The target was a DNA-binding Xre family transcriptional regulator from Weeksellaceae.

Target sequence: MEILRIKEVAKLKGYSLEDISSKLGISYVALYKKLKTAKLDTLKEIAEILQCDIHELLEPGSQYAHFYDPKTEEWLGIRKR

Starting minibinder sequence: SSPEEREREAAALIREIARRLGVEVPEEMVERMAREVDEILLDVIRSMVEGPEATPAEMRELLAVLSGLAQ

The two are predicted to dock like this:
Amino acid sequence: MEILRIKEVAKLKGYSLEDISSKLGISYVALYKKLKTAKLDTLKEIAEILQCDIHELLEPGSQYAHFYDPKTEEWLGIRKR
Amino acid sequence: SSPEEREREAAALIREIARRLGVEVPEEMVERMAREVDEILLDVIRSMVEGPEATPAEMRELLAVLSGLAQ
Repeated sequence: MEILRIKEVAKLKGYSLEDISSKLGISYVALYKKLKTAKLDTLKEIAEILQCDIHELLEPGSQYAHFYDPKTEEWLGIRKR
Repeated sequence: SSPEEREREAAALIREIARRLGVEVPEEMVERMAREVDEILLDVIRSMVEGPEATPAEMRELLAVLSGLAQ
């Protein structure tokens, strides 16, 4: 099971994964490798690029979900469904 | 897309990268590599083949990743 939802969050913010790799100064292949063994520092850098909270990048367990304000689209956090 | 469709597309793209590099990758190895390709890696491979021409170094880096996955 994928623990990261970086592609999904990037799409919500109007970015591609290639955009992220470009901003990090690495190849798309290198980004893929980093995501397979992602360290917290890497996730912090990606969150800074996407201007989001690092927790938004994580897939919650099946009984939890990400909540967004329906009017502002602001991320409200992870809560039990 | 279905896992079967993803695997089929991955195999085709891997063959094209091997062709561009001038290397032979046995079909059995292509199939093993393709079975391990997830959605993000498929996007990487597709971008390399369908986008601006990738360098030989980038294509070799990709094949190294795929070889590691097929182990």

All structures and binding outcomes described here were predicted computationally, and none was measured experimentally.

## Variant 1: I40G and S47N

Combining I40G with S47N sharply decreased predicted affinity relative to the starting design. In the binder's third helix, Ile40 had rested against target Leu17 and Tyr32, while Ser47 had hydrogen-bonded to target Glu18 and touched Tyr28. The variant could not be placed reliably on the target. Glycine removes a hydrophobic side chain and weakens helices, although its effect could not be separated from that of S47N.

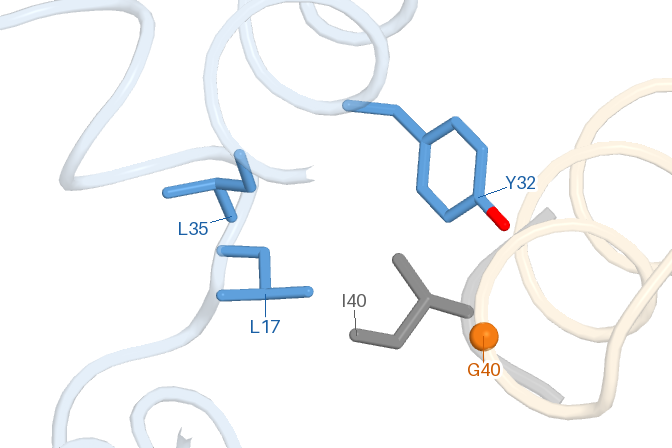
The I40G site, with the old side chain in gray, the new residue in orange and target Leu17, Tyr32 and Leu35 in blue. The close-ups each come from a single predicted structure, whose polar contacts are dashed; the discussion ignores those that don't recur across predictions.

## Variant 2: E39P and I40L

E39P and I40L together were predicted to destabilize the complex severely. Binder Glu39, unlike Ile40, had made no consistent target contact, and the variant had no dependable binding mode. Proline lacks a backbone amide hydrogen and may have distorted the third helix beside its contact with target Tyr32.

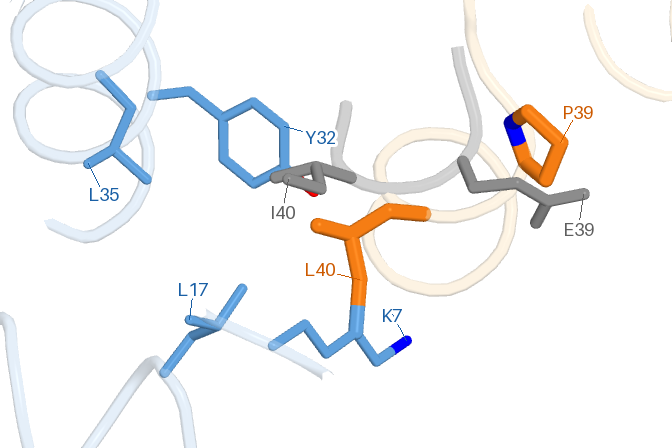
I40L and E39P, shown with target Lys7, Leu17, Tyr32 and Leu35.

## Variant 3: E53R and L62M

With E53R and L62M, predicted affinity increased greatly. In a binder loop, Glu53 had lacked a stable partner, whereas Arg53 lay against target Glu18 and formed a salt bridge with it. In the fourth helix, Met62 retained leucine's contact with target Val29 and also reached Tyr28. Charge complementarity and a longer, flexible hydrophobic side chain may both have helped.

The binder also shifted. Its Ile40 left target Leu17 for Leu35 and Lys36, and its Asp43 settled against target Lys7. Binder Val44 lost contact with target Val29, and binder Ser47 lost a hydrogen bond to target Glu18, although it bonded to that residue's backbone in the new arrangement. This variant became the best design so far, and both mutations were carried forward.

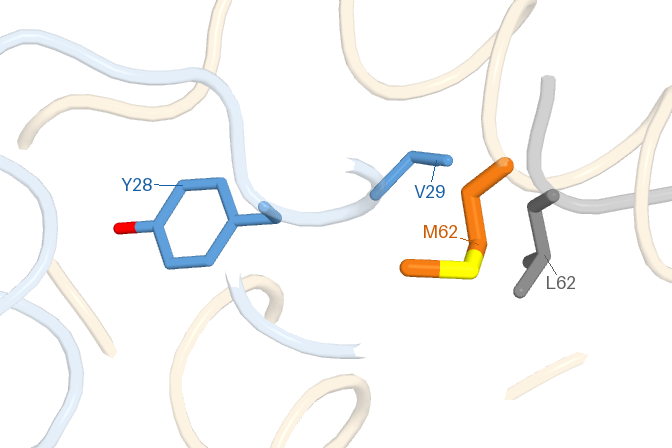
L62M, shown with target Tyr28 and Val29.

## Variant 4: E58A

E58A was predicted to be neutral and was not retained. Binder Glu58 had touched target Tyr28 and hydrogen-bonded to its backbone; alanine preserved only the packing. The bond was perhaps dispensable, or was offset by a new one between binder Asp38 and target Tyr32.

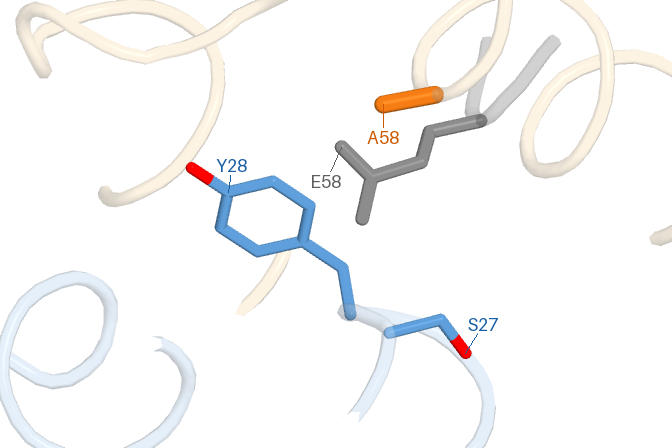
E58A, shown with target Ser27 and Tyr28.

## Variant 5: M48I and E61I

The pair M48I and E61I was predicted to be strongly deleterious. Binder Met48 had contacted target Tyr28, while binder Glu61 had hydrogen-bonded to target Ser27 and lain against Val29. No reliable complex emerged. An isoleucine side chain cannot supply that hydrogen bond, but either mutation could have contributed.

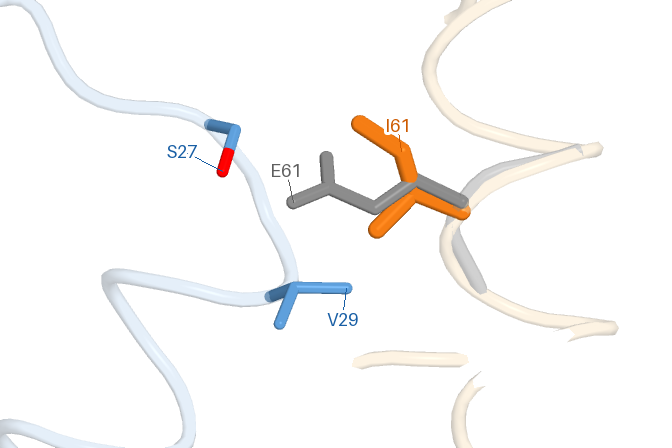
E61I with target Ser27 and Val29, the variant superimposed on the earlier design's pose.

## Variant 6: I40W

I40W caused a large decrease in predicted affinity. Binder Ile40 had fitted against target Tyr32, Leu35 and Lys36, and with tryptophan the binder's placement became uncertain. The rigid indole was probably too bulky for this site.

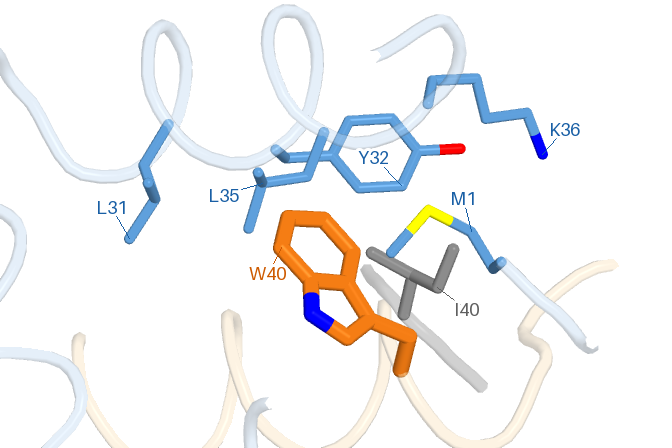
I40W, shown with target Met1, Leu31, Tyr32, Leu35 and Lys36.

## Variant 7: E39D and M48I

E39D with M48I was predicted to destabilize the complex. Binder Glu39 had only grazed target Glu2, and aspartate found no lasting partner. Binder Ile48 still touched target Tyr28, but binder Met62 no longer did, and binder Ser47 lost its bond to the target Glu18 backbone. Branching at position 48 may have disturbed these neighbours, although aspartate's low helix propensity could also have mattered.

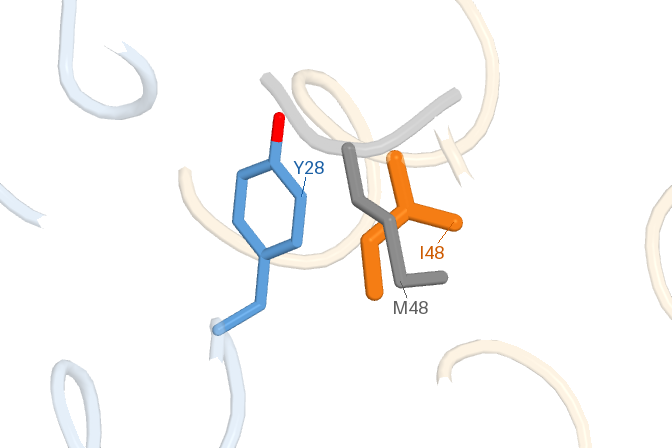
M48I, shown with target Tyr28.

## Variant 8: I40L and I45T

I40L and I45T left predicted affinity essentially unchanged, and neither was kept. Binder Leu40 met target Tyr32, Leu35 and Lys36 as isoleucine had, while neither residue at binder position 45 engaged the target consistently. This tolerance of leucine pointed to proline as the likelier problem in variant 2, though the parent designs differed.

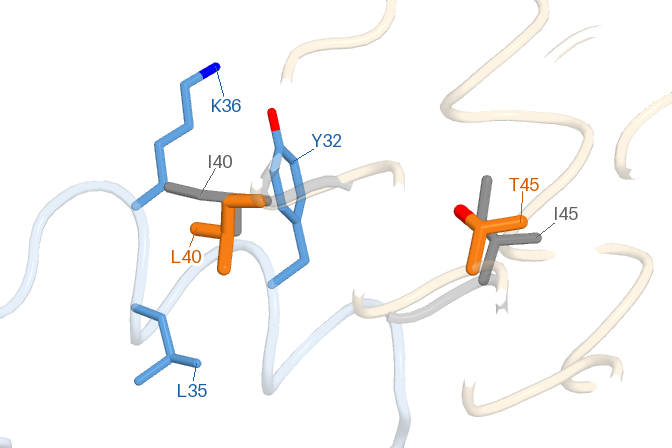
I40L and I45T, shown with target Tyr32, Leu35 and Lys36.

## Variant 9: I40M

The mutation I40M was predicted to be deleterious. Methionine maintained contact with target Tyr32 and Leu35 but not Lys36. The salt bridge from binder Asp38 to target Lys36 also disappeared, as did the contact of binder Met62 with target Tyr28. Hydrophobicity alone thus seemed insufficient at position 40, where a compact, branched shape may fit better.

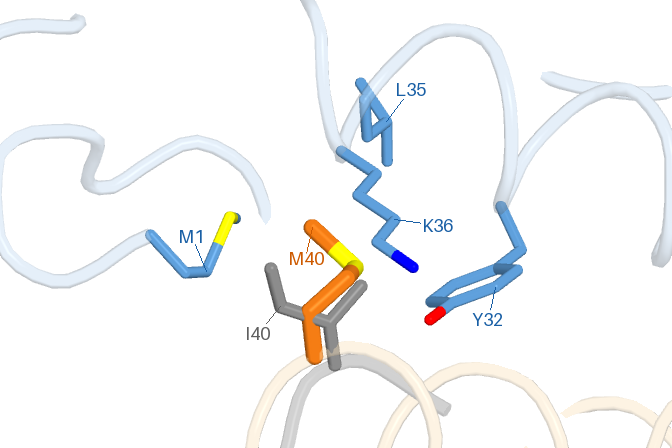
I40M, shown with target Met1, Tyr32, Leu35 and Lys36.

## Variant 10: I40R and V65F

When I40R was combined with V65F, predicted affinity decreased. Binder Arg40 kept isoleucine's partners, adding a salt bridge to target Glu2 and a hydrogen bond to the target Leu35 backbone. Binder Phe65 reached target Tyr32 and Lys33 as well as valine's partner, Val29. Binder Asp38 gained packing and a hydrogen bond with target Tyr32 but lost its salt bridge to Lys36. That loss, or the cost of placing a charge in a largely nonpolar site, may have outweighed the added contacts.

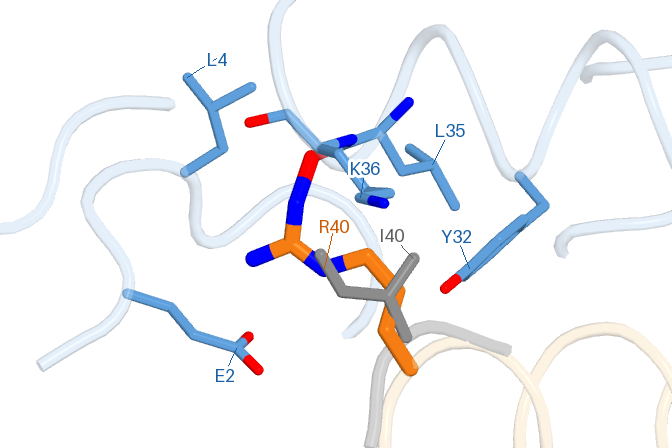
I40R, shown with target Glu2, Leu4, Tyr32, Leu35 and Lys36.

## Variant 11: R46F

R46F was predicted neither to stabilize nor to destabilize the complex, and was not carried forward. Binder Arg46 had sat near the similarly charged target Lys7. Phenylalanine removed that pairing without making a persistent contact, and binder Asp38 gained a hydrogen bond to target Tyr32. Any repulsion had probably been weak.

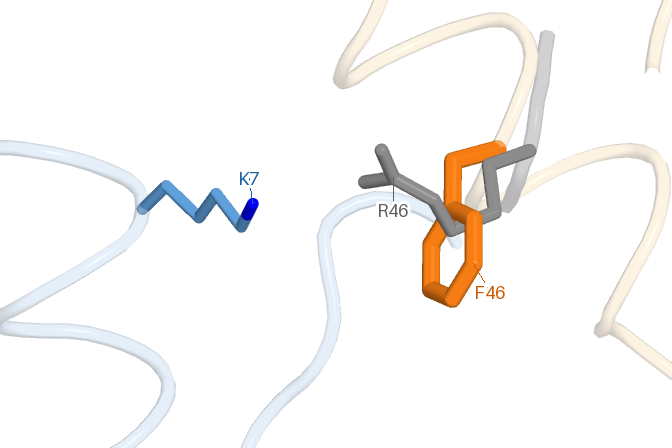
R46F, shown with target Lys7.

## Variant 12: L41I and S47E

Introducing L41I and S47E decreased predicted affinity steeply. Binder Leu41 had leaned on target Tyr32, and binder Ser47 had bonded to the target Glu18 backbone. The variant's contacts could not be assigned with confidence. Glutamate may have crowded and repelled target Glu18, while isoleucine may have altered packing against the tyrosine.

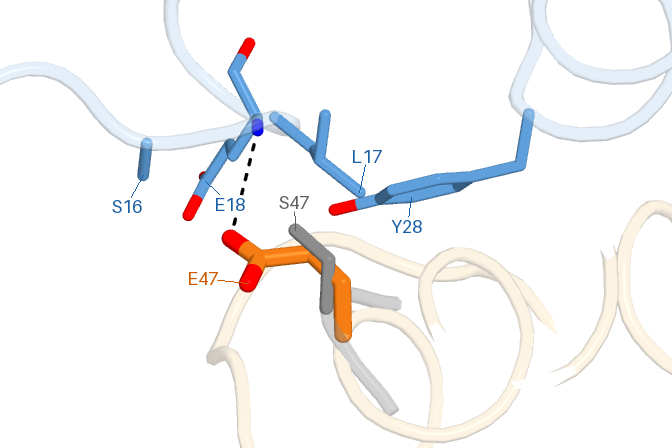
S47E, shown with target Ser16, Leu17, Glu18 and Tyr28.

## Variant 13: S47T and E58K

S47T together with E58K was predicted to be highly deleterious. The original binder residues had hydrogen-bonded to the target backbone at Glu18 and Tyr28, respectively, and the variant adopted no well-defined position. Because alanine had been tolerated at position 58, losing glutamate seemed an insufficient explanation. Threonine's extra methyl group or the incoming lysine was more plausibly responsible.

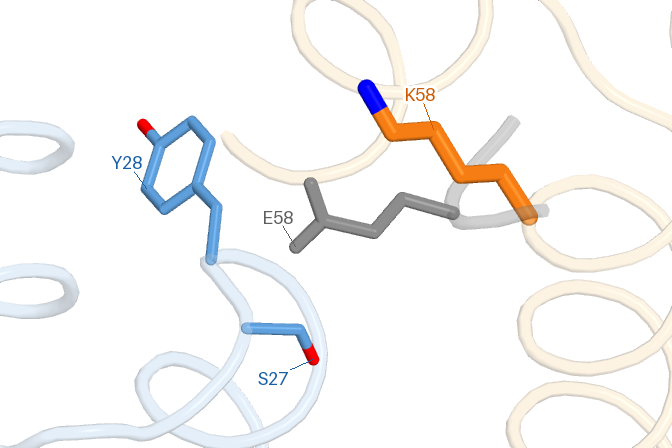
E58K, shown with target Ser27 and Tyr28.

## Variant 14: M48Y

M48Y was predicted to destabilize the complex greatly. Tyrosine kept methionine's contact with target Tyr28, and added packing and a backbone hydrogen bond with target Val29. However, the binder moved. Its Val44 exchanged target Tyr32 for Val29, its Ser47 gained interactions with target Glu18 and Tyr28, and its Asp38 and Ile40 both lost target Lys36. Accommodating the ring apparently came at the expense of the patch around target Tyr32 and Lys36.

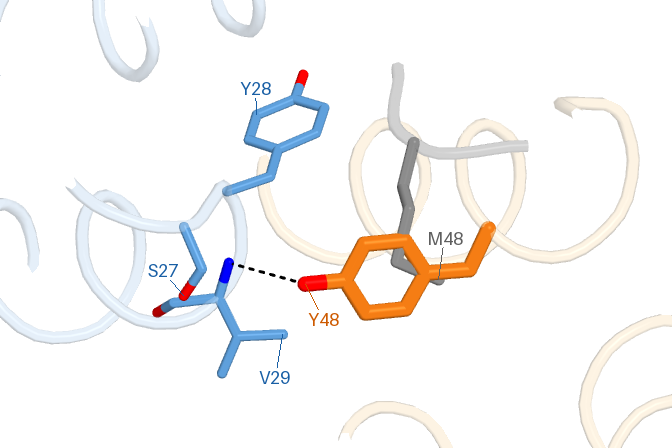
M48Y, shown with target Ser27, Tyr28 and Val29.

## Variant 15: L41M and E61R

For L41M with E61R, the decrease in predicted affinity was large. Binder Leu41 had contacted target Tyr32, and binder Glu61 had engaged target Ser27 and Val29. As in variant 5, which also replaced Glu61, no trustworthy bound structure resulted. This suggested a role for the glutamate, although it was never mutated alone.

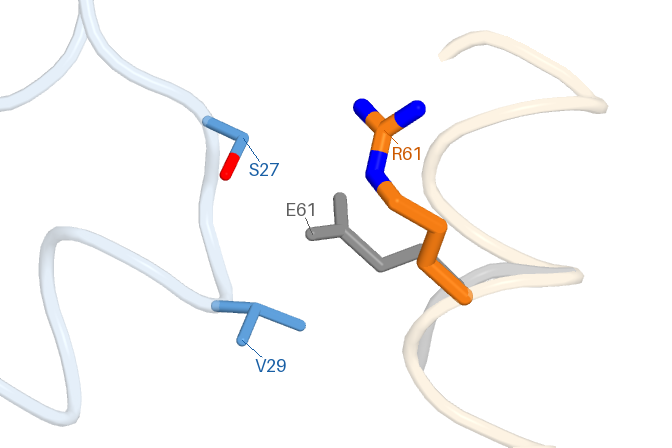
E61R with target Ser27 and Val29, the variant overlaid on the earlier design's pose.

## Variant 16: M62F

M62F decreased predicted affinity. Phenylalanine touched target Tyr28 and Val29 just as methionine had, so the contacts did not explain the result. A rigid ring may have conformed less well to this surface.

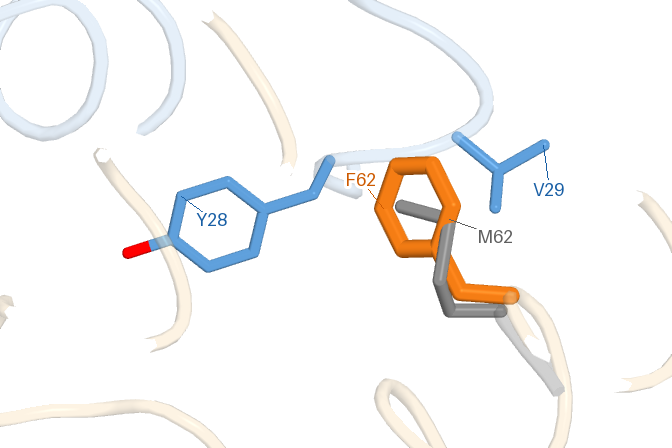
M62F, shown with target Tyr28 and Val29.

## Variant 17: G51S

G51S was predicted to be beneficial relative to the best design so far, and was retained. Binder Gly51 had only brushed target Glu18, whereas serine hydrogen-bonded to both Glu18 and Tyr28 of the target. These bonds, perhaps with reduced loop flexibility, appeared to outweigh the lost contact between binder Pro52 and target Glu18.

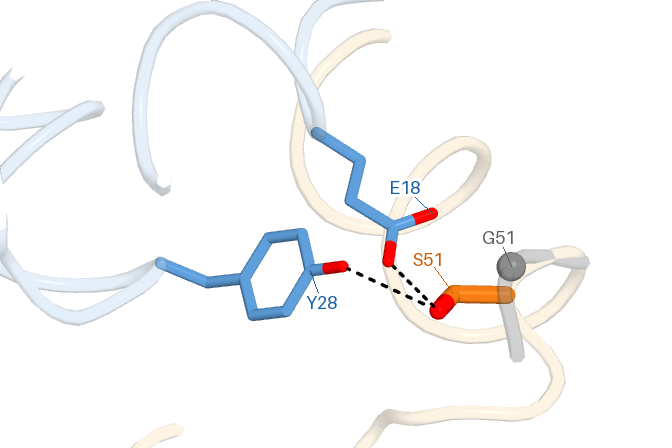
G51S, shown with target Glu18 and Tyr28.

## The resulting design and the target's preferences

Variant 17 was the best design overall. It carried G51S, E53R and L62M, had a confidently modelled interface, and far exceeded the starting design in predicted affinity.

Final sequence: SSPEEREREAAALIREIARRLGVEVPEEMVERMAREVDEILLDVIRSMVESPRATPAEMREMLAVLSGLAQ

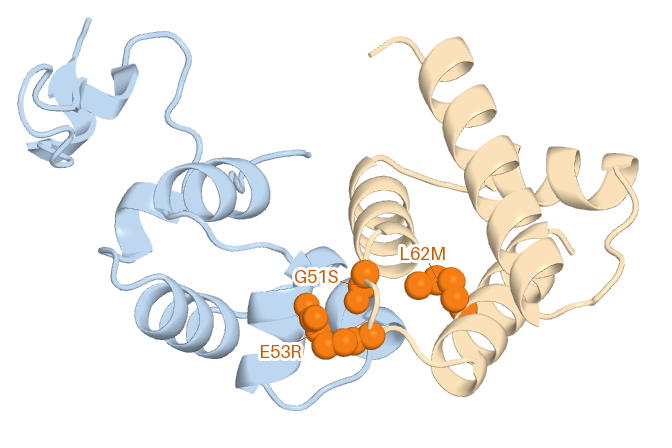
The final complex, with the target in pale blue, the binder in pale orange and the side chains introduced by G51S, E53R and L62M as orange spheres.

The predictions favored moderately sized hydrophobic side chains at binder positions 40, 41, 44, 48, 62 and 65, covering target Tyr28, Val29, Tyr32 and Leu35. Isoleucine or leucine suited position 40, and methionine suited positions 48 and 62. Around this core, the favored design paired binder Asp38, Asp43 and Arg53 with the opposite charges of target Lys36, Lys7 and Glu18, respectively. It also placed small hydrogen-bonding serines at positions 47 and 51 beside target Glu18, and binder Glu61 beside target Ser27. Support for the choices at positions 41, 47, 53, 61 and 65 came only from paired mutations, and positions 38, 43 and 44 were never varied.

The predictions disfavored tryptophan or methionine at position 40, tyrosine at 48 and phenylalanine at 62. Less certainly, they argued against glycine or proline in the third helix, a charge at 40, larger residues at 47 and replacement of Glu61. Additional contacts were not favored when they came with the loss of existing interactions at target Lys36.